# Side-chain preferences of a minibinder against 2-C-methyl-D-erythritol 2,4-cyclodiphosphate synthase

Target sequence: MPPDEKSAIVGAADTTSTHPQYPRTGIGYDSHRFAAGGPMLLGGVHVPSDVHLVGHSDSDAIAHALTDAILGACGQGDIGTLFPDTDPANANRDSIEMLKVSVSRAAACGFMVGNADVTVIAEVPKLAPHRNAIVAVLERATGGAVSVKAKTNEGMGWIGRAEGLACIAVVTLFPSRDRTSA

Starting binder sequence: SDQDEKENYMAFLQTLYDALGRQRQNLLRQRRKAEAAGEPTELIDIAIANVERLMAIVKALIKANQ

Predicted starting complex, target first:
Amino acid sequence: MPPDEKSAIVGAADTTSTHPQYPRTGIGYDSHRFAAGGPMLLGGVHVPSDVHLVGHSDSDAIAHALTDAILGACGQGDIGTLFPDTDPANANRDSIEMLKVSVSRAAACGFMVGNADVTVIAEVPKLAPHRNAIVAVLERATGGAVSVKAKTNEGMGWIGRAEGLACIAVVTLFPSRDRTSA
Amino acid sequence: SDQDEKENYMAFLQTLYDALGRQRQNLLRQRRKAEAAGEPTELIDIAIANVERLMAIVKALIKANQ
Repeated sequence: MPPDEKSAIVGAADTTSTHPQYPRTGIGYDSHRFAAGGPMLLGGVHVPSDVHLVGHSDSDAIAHALTDAILGACGQGDIGTLFPDTDPANANRDSIEMLKVSVSRAAACGFMVGNADVTVIAEVPKLAPHRNAIVAVLERATGGAVSVKAKTNEGMGWIGRAEGLACIAVVTLFPSRDRTSA
Repeated sequence: SDQDEKENYMAFLQTLYDALGRQRQNLLRQRRKAEAAGEPTELIDIAIANVERLMAIVKALIKANQ
């Protein structure tokens, strides 16, 4: 079996448009209604709380927003496409594992996570005592630098009435080092 | 209500603008570190430009909805 023919065919198929040359920015948004009873799961951390988030997975709004940001940046759909609510395998699914899947998909497209910034908009719970633990979980899961901020909605709207919370994530993906010659 | 929806949309836009601003500052810090280390900055510069373009779009949306 001539190895040169197989190598040439594979090399020709692998040479061009599959590796990204430029960084991408992604944005993710997620919101969840509160239900009575704690603790609340946020960024893989159980935060003391009188309420928790309602949803089909484990309802980790931080992990969901960041997952959508990563998938959007690398053109791989969104969390609902990858993890449909209609699939029973996704019931109570671990959102940090879903986040890791999104990172693996970005890597398959030739991207690594560079920076991410997550904002939680909520009247409760207070996140400041848990921010470092949340950051550590998210940095381990993504391999990138992550900052987490919380703010209230100043008493405005459904968030301000403490009916639920929202998360916004912004991520920068860079072409992976395996591709870089510089 | 319609007022609640408008308040939520405007809060979303402002929060997004601020988050993009923090991402820009993080990228600028990364750029300064790369310069100090003698490393290339071209990819970081493109990332900053992408974020700045998004900030301009969000700012225009905020203005259009005021």

The target is bacterial 2-C-methyl-D-erythritol 2,4-cyclodiphosphate synthase, and the site is a face of β-strands with adjoining loops. The 66-residue binder meets it with two helices. Helix 1 runs from target Trp158 and Arg161, across the nonpolar side chains of target Ile27, Ile121, Ile168 and Val170, to target Asn115 and Phe174. Helix 2 lies against target Tyr22, Pro23, Thr25, Phe174 and Pro175. All structures and outcomes here are computed predictions, untested by experiment.

Each trial makes one mutation in the template, the best binder so far. A mutation is carried forward only if it improves on that template.

## The two helices along the target's strands

In trial 1, the Glu7→Phe variant of the binder is predicted to keep its affinity. The glutamate only grazes target Met156 and Gly157, whereas the phenylalanine rests against the methionine, and binder Asn8 gains a hydrogen bond to target Asn153. Added contact at this edge of the site appears to be worth little, and the template keeps Glu7.

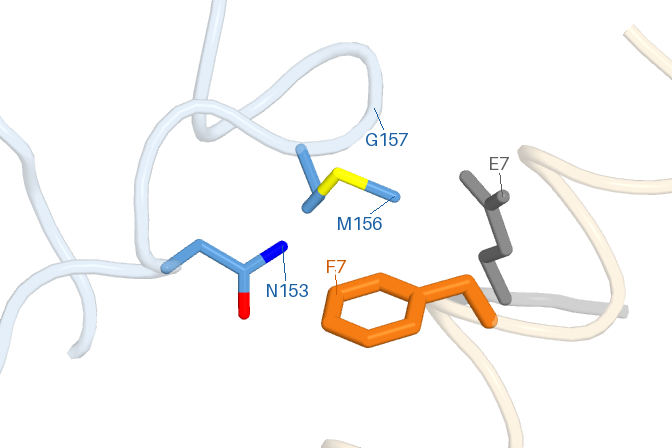
Glu7→Phe beside target Asn153, Met156 and Gly157, with the old side chain in gray, the new one in orange and target residues in blue. Throughout, dashed lines are the polar contacts of just the one model drawn; the text follows the consensus of the predictions, so the two can differ.

In trial 2, after Phe12→Asn, the modelled binder holds the target far more loosely than the template does. The phenylalanine lies against target Tyr29 and Ile168, while the variant cannot be placed reliably. A small polar amide is presumably a poor substitute for a ring that covers these aromatic and aliphatic side chains.

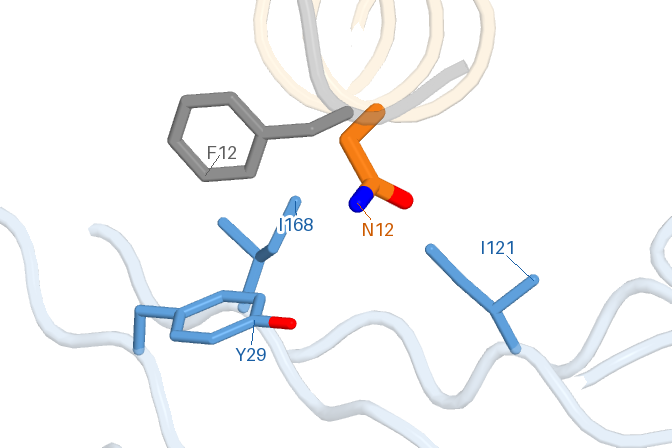
Phe12→Asn with target Tyr29, Ile121 and Ile168.

If the binder takes on Asn50→Trp, as in trial 3, its engagement with the target is expected to be severely impaired. The asparagine hydrogen-bonds to the backbone of target Pro23, but the tryptophan merely brushes target Pro23 and Thr25. The likely cost is a well-placed polar bond given up for bulk that finds little to pack against. New contacts along helix 1 do not compensate.

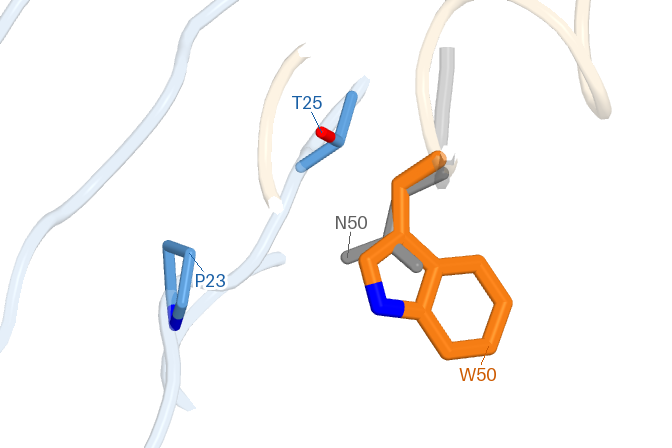
Asn50→Trp with target Pro23 and Thr25.

The Ala47→Thr variant of trial 4 suffers a large loss of predicted affinity. The alanine's methyl group fits against target Pro23 and Phe174, and no dependable binding arrangement emerges with threonine. The space may be too tight for a branched side chain, and its nonpolar walls offer little to a hydroxyl.

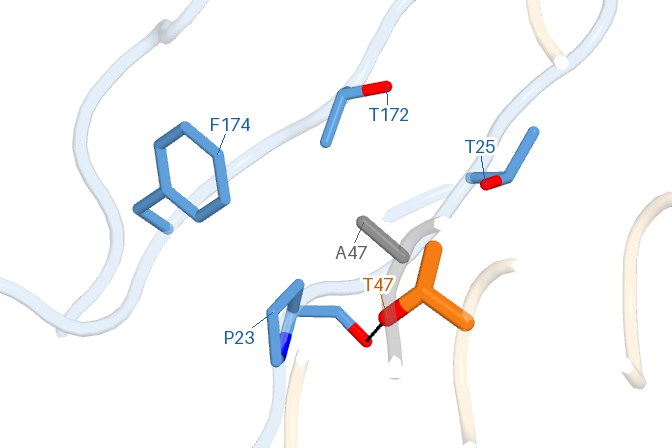
Ala47→Thr with target Pro23, Thr25, Thr172 and Phe174.

After Arg29→Glu in trial 5, the binder is predicted to hold on about as tightly as the template. Neither side chain keeps a persistent contact with the target, which probably explains why the charge reversal is tolerated. Binder Gln23 gains a hydrogen bond to the backbone of target Val170 without evident benefit, and Arg29 stays.

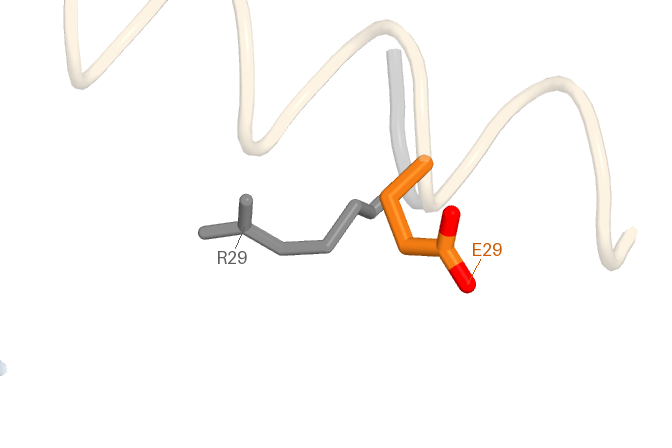
Arg29→Glu, with no target residue near enough to be drawn.

With Thr15→Ser in trial 6, computed engagement is greatly impaired. The threonine nestles among target Thr119, Ile121 and Ile168. Serine retains only the packing against Ile121, although it hydrogen-bonds to target Lys151. The two side chains differ by a methyl group, which suggests that this small piece of nonpolar packing matters more than the polar bond can repay.

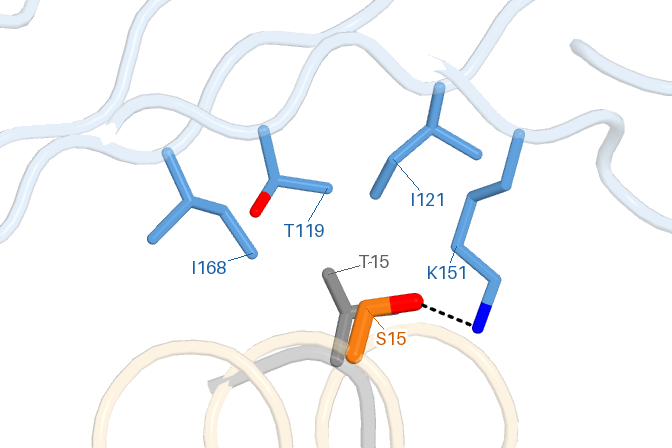
Thr15→Ser with target Thr119, Ile121, Lys151 and Ile168.

## Around target Tyr22 and Phe174

In trial 7, the Ile46→Tyr variant gains predicted affinity and becomes the template. Both side chains reach from helix 2 to target Tyr22 and Pro23. Elsewhere, binder Leu43 picks up target Pro23 and binder Leu16 loses target Ile168. Since position 46 keeps the same partners, the gain may reflect a better fit, as a flat aromatic ring suits both proline and tyrosine surfaces.

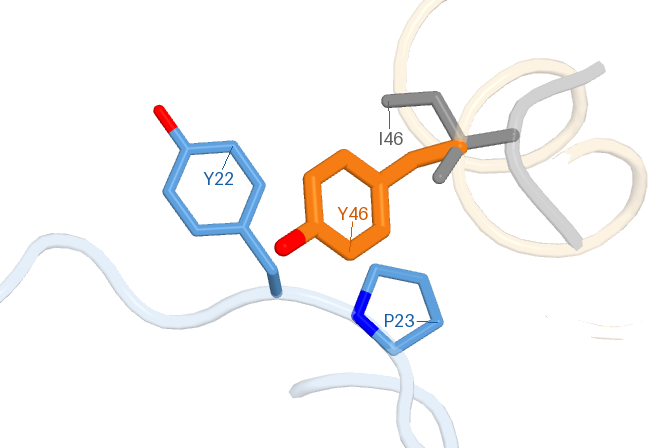
Ile46→Tyr with target Tyr22 and Pro23.

After Gln30→Lys in trial 8, the modelled binder holds the target more tightly than the template does, and Lys30 is carried forward with Tyr46. The glutamine's hydrogen bond to target Asn115 gives way to packing against target Phe174, plausibly through the lysine's long aliphatic stem.

Other contacts along helix 1 change too. Binder Asn26 gains a hydrogen bond to target Ser147, binder Leu27 reaches target Thr172, and binder Leu16 recovers target Ile168, while binder Asn8 no longer packs against target Trp158. The benefit may therefore be spread along the helix.

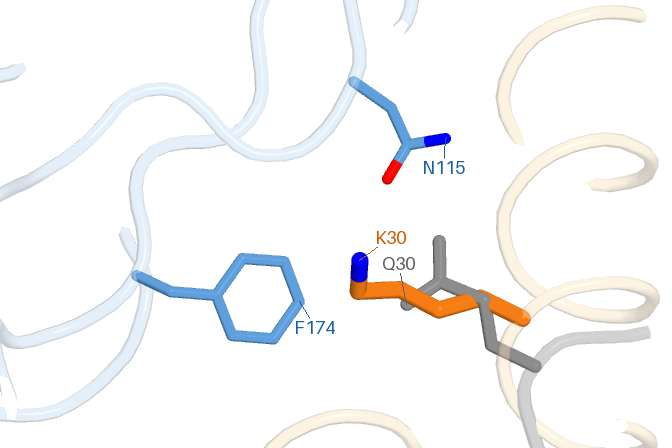
Gln30→Lys with target Asn115 and Phe174.

## The N-terminal end of helix 1

If the binder adopts Asn8→Leu, as in trial 9, its engagement is expected to be preserved. In the current template the asparagine hydrogen-bonds to target Asn153, whereas leucine leans on target Met156 and Gly157. The exchange of polar for nonpolar contact seems roughly even, and the template is unchanged.

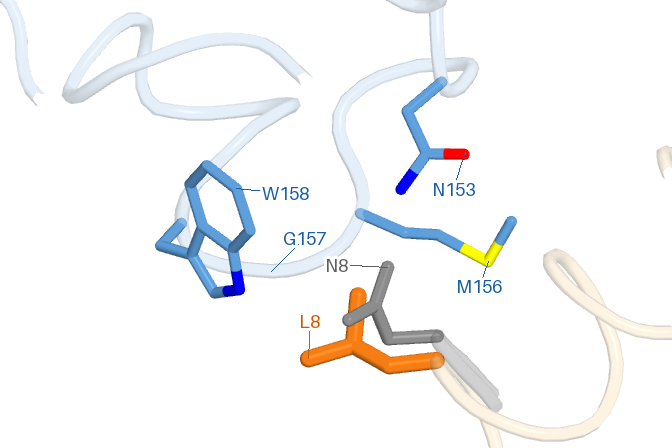
Asn8→Leu with target Asn153, Met156, Gly157 and Trp158.

The Asn8→Asp variant of trial 10 keeps its computed affinity. Aspartate gives up the hydrogen bond and only skims target Asn153, Gly157 and Trp158. Together with the leucine result, this suggests that neither kind of contact contributes much at position 8. The template retains asparagine.

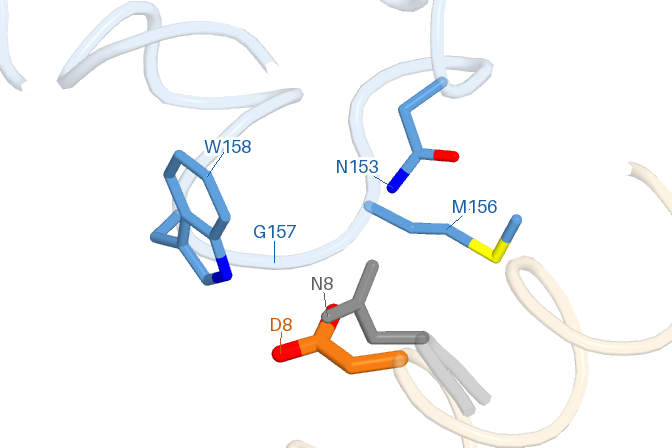
Asn8→Asp with target Asn153, Met156, Gly157 and Trp158.

## Helix 1 beside target Asn115

After Leu27→Ser in trial 11, the binder's predicted hold is far looser than the template's. Leucine spans target Asn115, Thr172 and Phe174, while serine scarcely reaches Asn115. Binder Lys30 also loses its contact with target Phe174. The short polar side chain probably leaves this patch uncovered, and a new hydrogen bond from binder Gln23 to target Asn115 does not offset the loss.

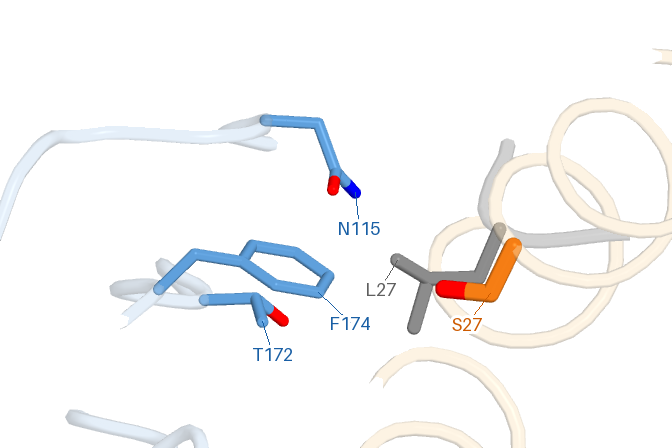
Leu27→Ser with target Asn115, Thr172 and Phe174.

With Gln23→Trp in trial 12, engagement is predicted to be severely impaired. The glutamine lies against target Asn115 and Val170 and hydrogen-bonds to target Thr172 and the Asn115 backbone. The variant yields no trustworthy model of the complex. A bulky indole probably can neither fit this space nor reproduce the amide's bonding.

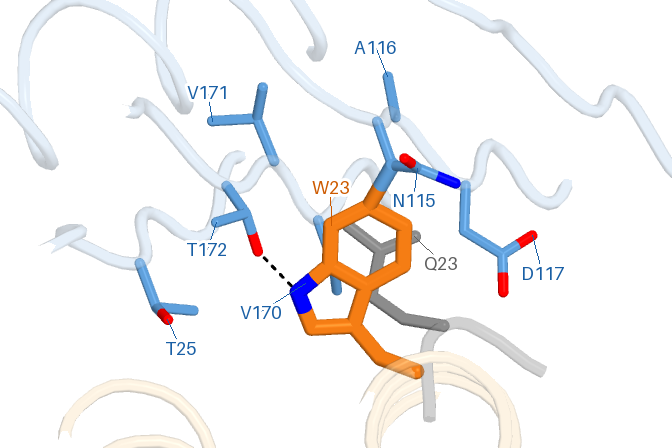
Gln23→Trp among target residues including Asn115, Asp117, Val170 and Thr172.

In trial 13, the Asn26→Leu variant loses modelled affinity. The hydrogen bond to target Ser147 is replaced by packing against target Asn115. Although binder Asn8 regains target Trp158, binder Leu16, Leu27 and Ala47 lose their contacts with target Ile168, Thr172 and Phe174, respectively. The polar bond may help to seat the binder so that these other side chains pack well.

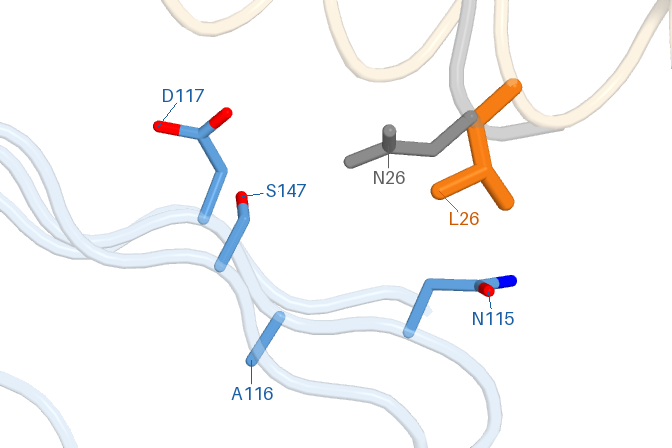
Asn26→Leu with target Asn115, Ala116, Asp117 and Ser147.

## The target's Pro23–Phe174 patch and the interface margins

After Ala47→Trp in trial 14, the binder is predicted to hold on far more loosely than the template. Alanine sits against target Pro23 and Phe174, whereas the variant's placement is uncertain, as it is with threonine. That two such different larger residues both fare badly points to a size limit.

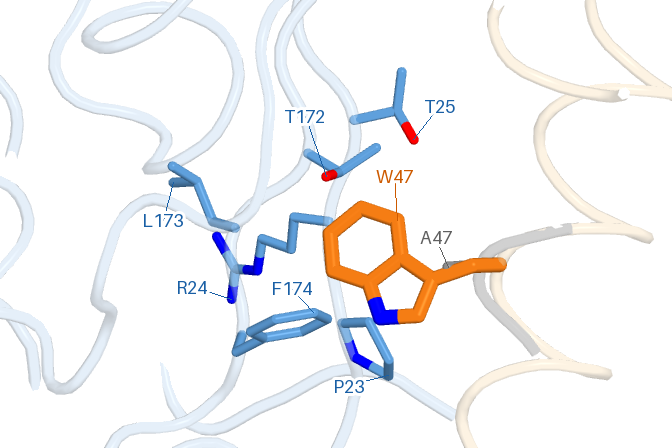
Ala47→Trp among target residues including Pro23, Thr25, Thr172 and Phe174.

If the binder takes on Val51→Asn, as in trial 15, its engagement is expected to be impaired. Valine makes only glancing contact with target Thr25, and asparagine makes none that lasts. These contacts do not explain the loss, though asparagine's poor helix-forming tendency or its polarity could unsettle helix 2.

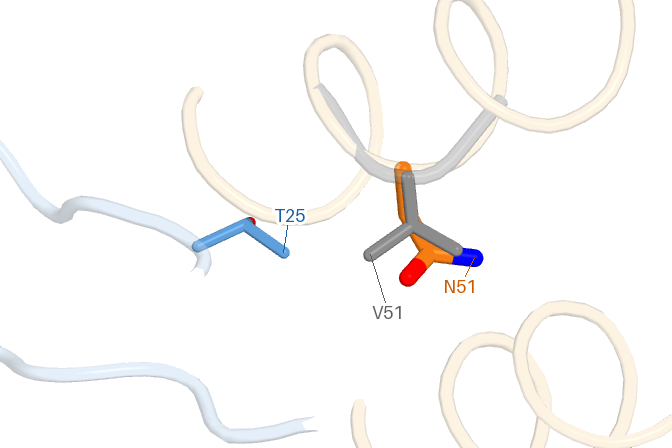
Val51→Asn with target Thr25.

The Ala11→Leu variant of trial 16 is predicted to keep its affinity. Leucine settles against target Asn153 and Met156, which alanine hardly reaches, but binder Thr15 loses its packing against target Thr119. The changes may cancel, or this loop may simply offer little, as at binder positions 7 and 8. Ala11 stays.

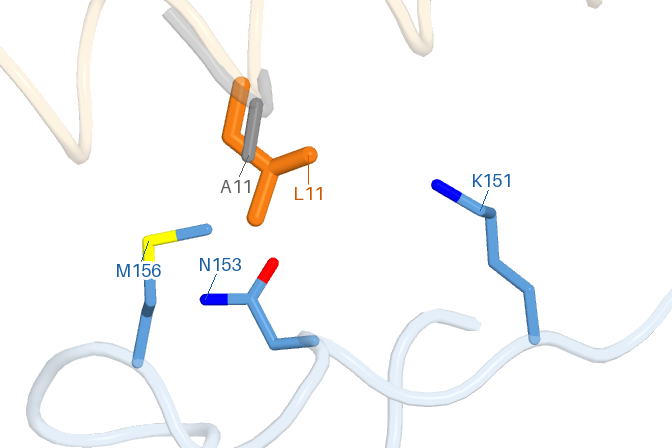
Ala11→Leu with target Lys151, Asn153 and Met156.

After Leu43→Arg in trial 17, the modelled binder grips the target far more loosely than the template does. Both side chains contact target Pro23, Phe174 and Pro175, but binder Asn50 loses its hydrogen bond to the Pro23 backbone. A charge on this nonpolar patch is plausibly costly, and the lost bond, also absent with Asn50→Trp, may add to the penalty.

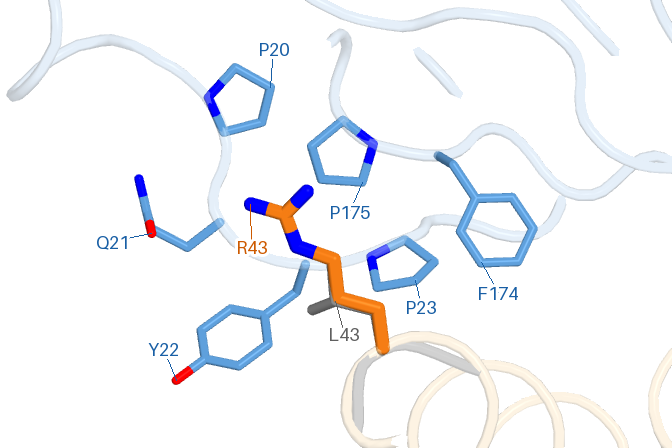
Leu43→Arg among target residues including Tyr22, Pro23, Phe174 and Pro175.

With Leu27→Phe in trial 18, computed engagement is greatly impaired. Like leucine, the ring touches target Asn115, Thr172 and Phe174, and binder Gln23 gains hydrogen bonds. However, binder Leu16 and Leu20 lose their packing against target Ile168 and Val170, and binder Asn26 loses its bond to target Ser147. The larger ring may displace helix 1. Taken with the serine result, this suggests that position 27 needs a close match in size and shape.

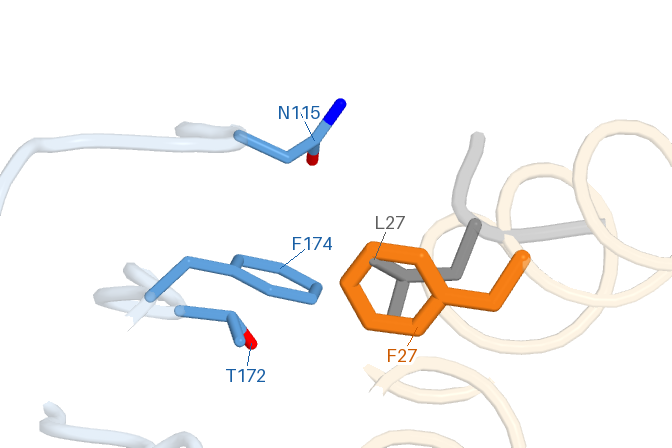
Leu27→Phe with target Asn115, Thr172 and Phe174.

## The interface as a whole

The best design carries Ile46→Tyr and Gln30→Lys. It is predicted to bind far better than the starting binder, and its interface is modelled with confidence.

Final binder sequence: SDQDEKENYMAFLQTLYDALGRQRQNLLRKRRKAEAAGEPTELIDYAIANVERLMAIVKALIKANQ

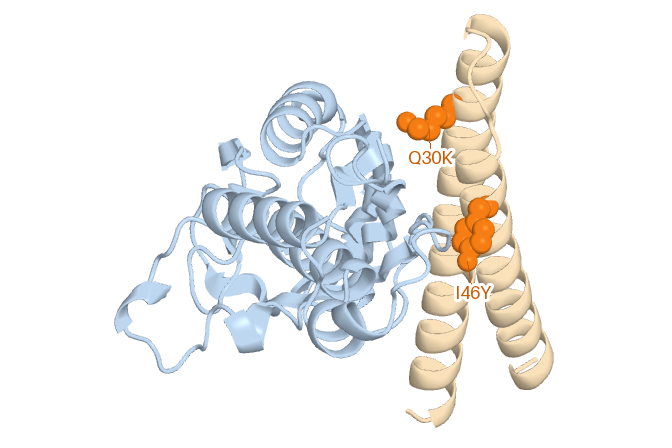
The final complex, with the target in pale blue, the binder in pale orange and the side chains that differ from the start as orange spheres.

On helix 1, the predictions favor closely fitted packing: an aromatic Phe12 against target Tyr29 and Ile168, the methyl-bearing Thr15 among target Thr119, Ile121 and Ile168, and a medium-sized aliphatic Leu27 by target Phe174, with the long side chain of Lys30 alongside. They also favor amides at binder positions 23 and 26, which hydrogen-bond to the target's strands. The salt bridges from binder Asp4 and Arg22 to target Arg161 and Asp117 persist, but their value is untested.

On helix 2, the predictions favor covering the target's Tyr22, Pro23 and Phe174 patch with an uncharged Leu43, an aromatic Tyr46 and a small Ala47, while keeping Asn50 bonded to the target backbone and valine at position 51. Binder positions 7, 8, 11 and 29 tolerate the mutations tried but gain nothing from them. The changes disfavored in the binder are added bulk at positions 23, 27, 47 and 50, smaller polar side chains at 12, 15 and 27, leucine at 26, asparagine at 51 and a positive charge at 43.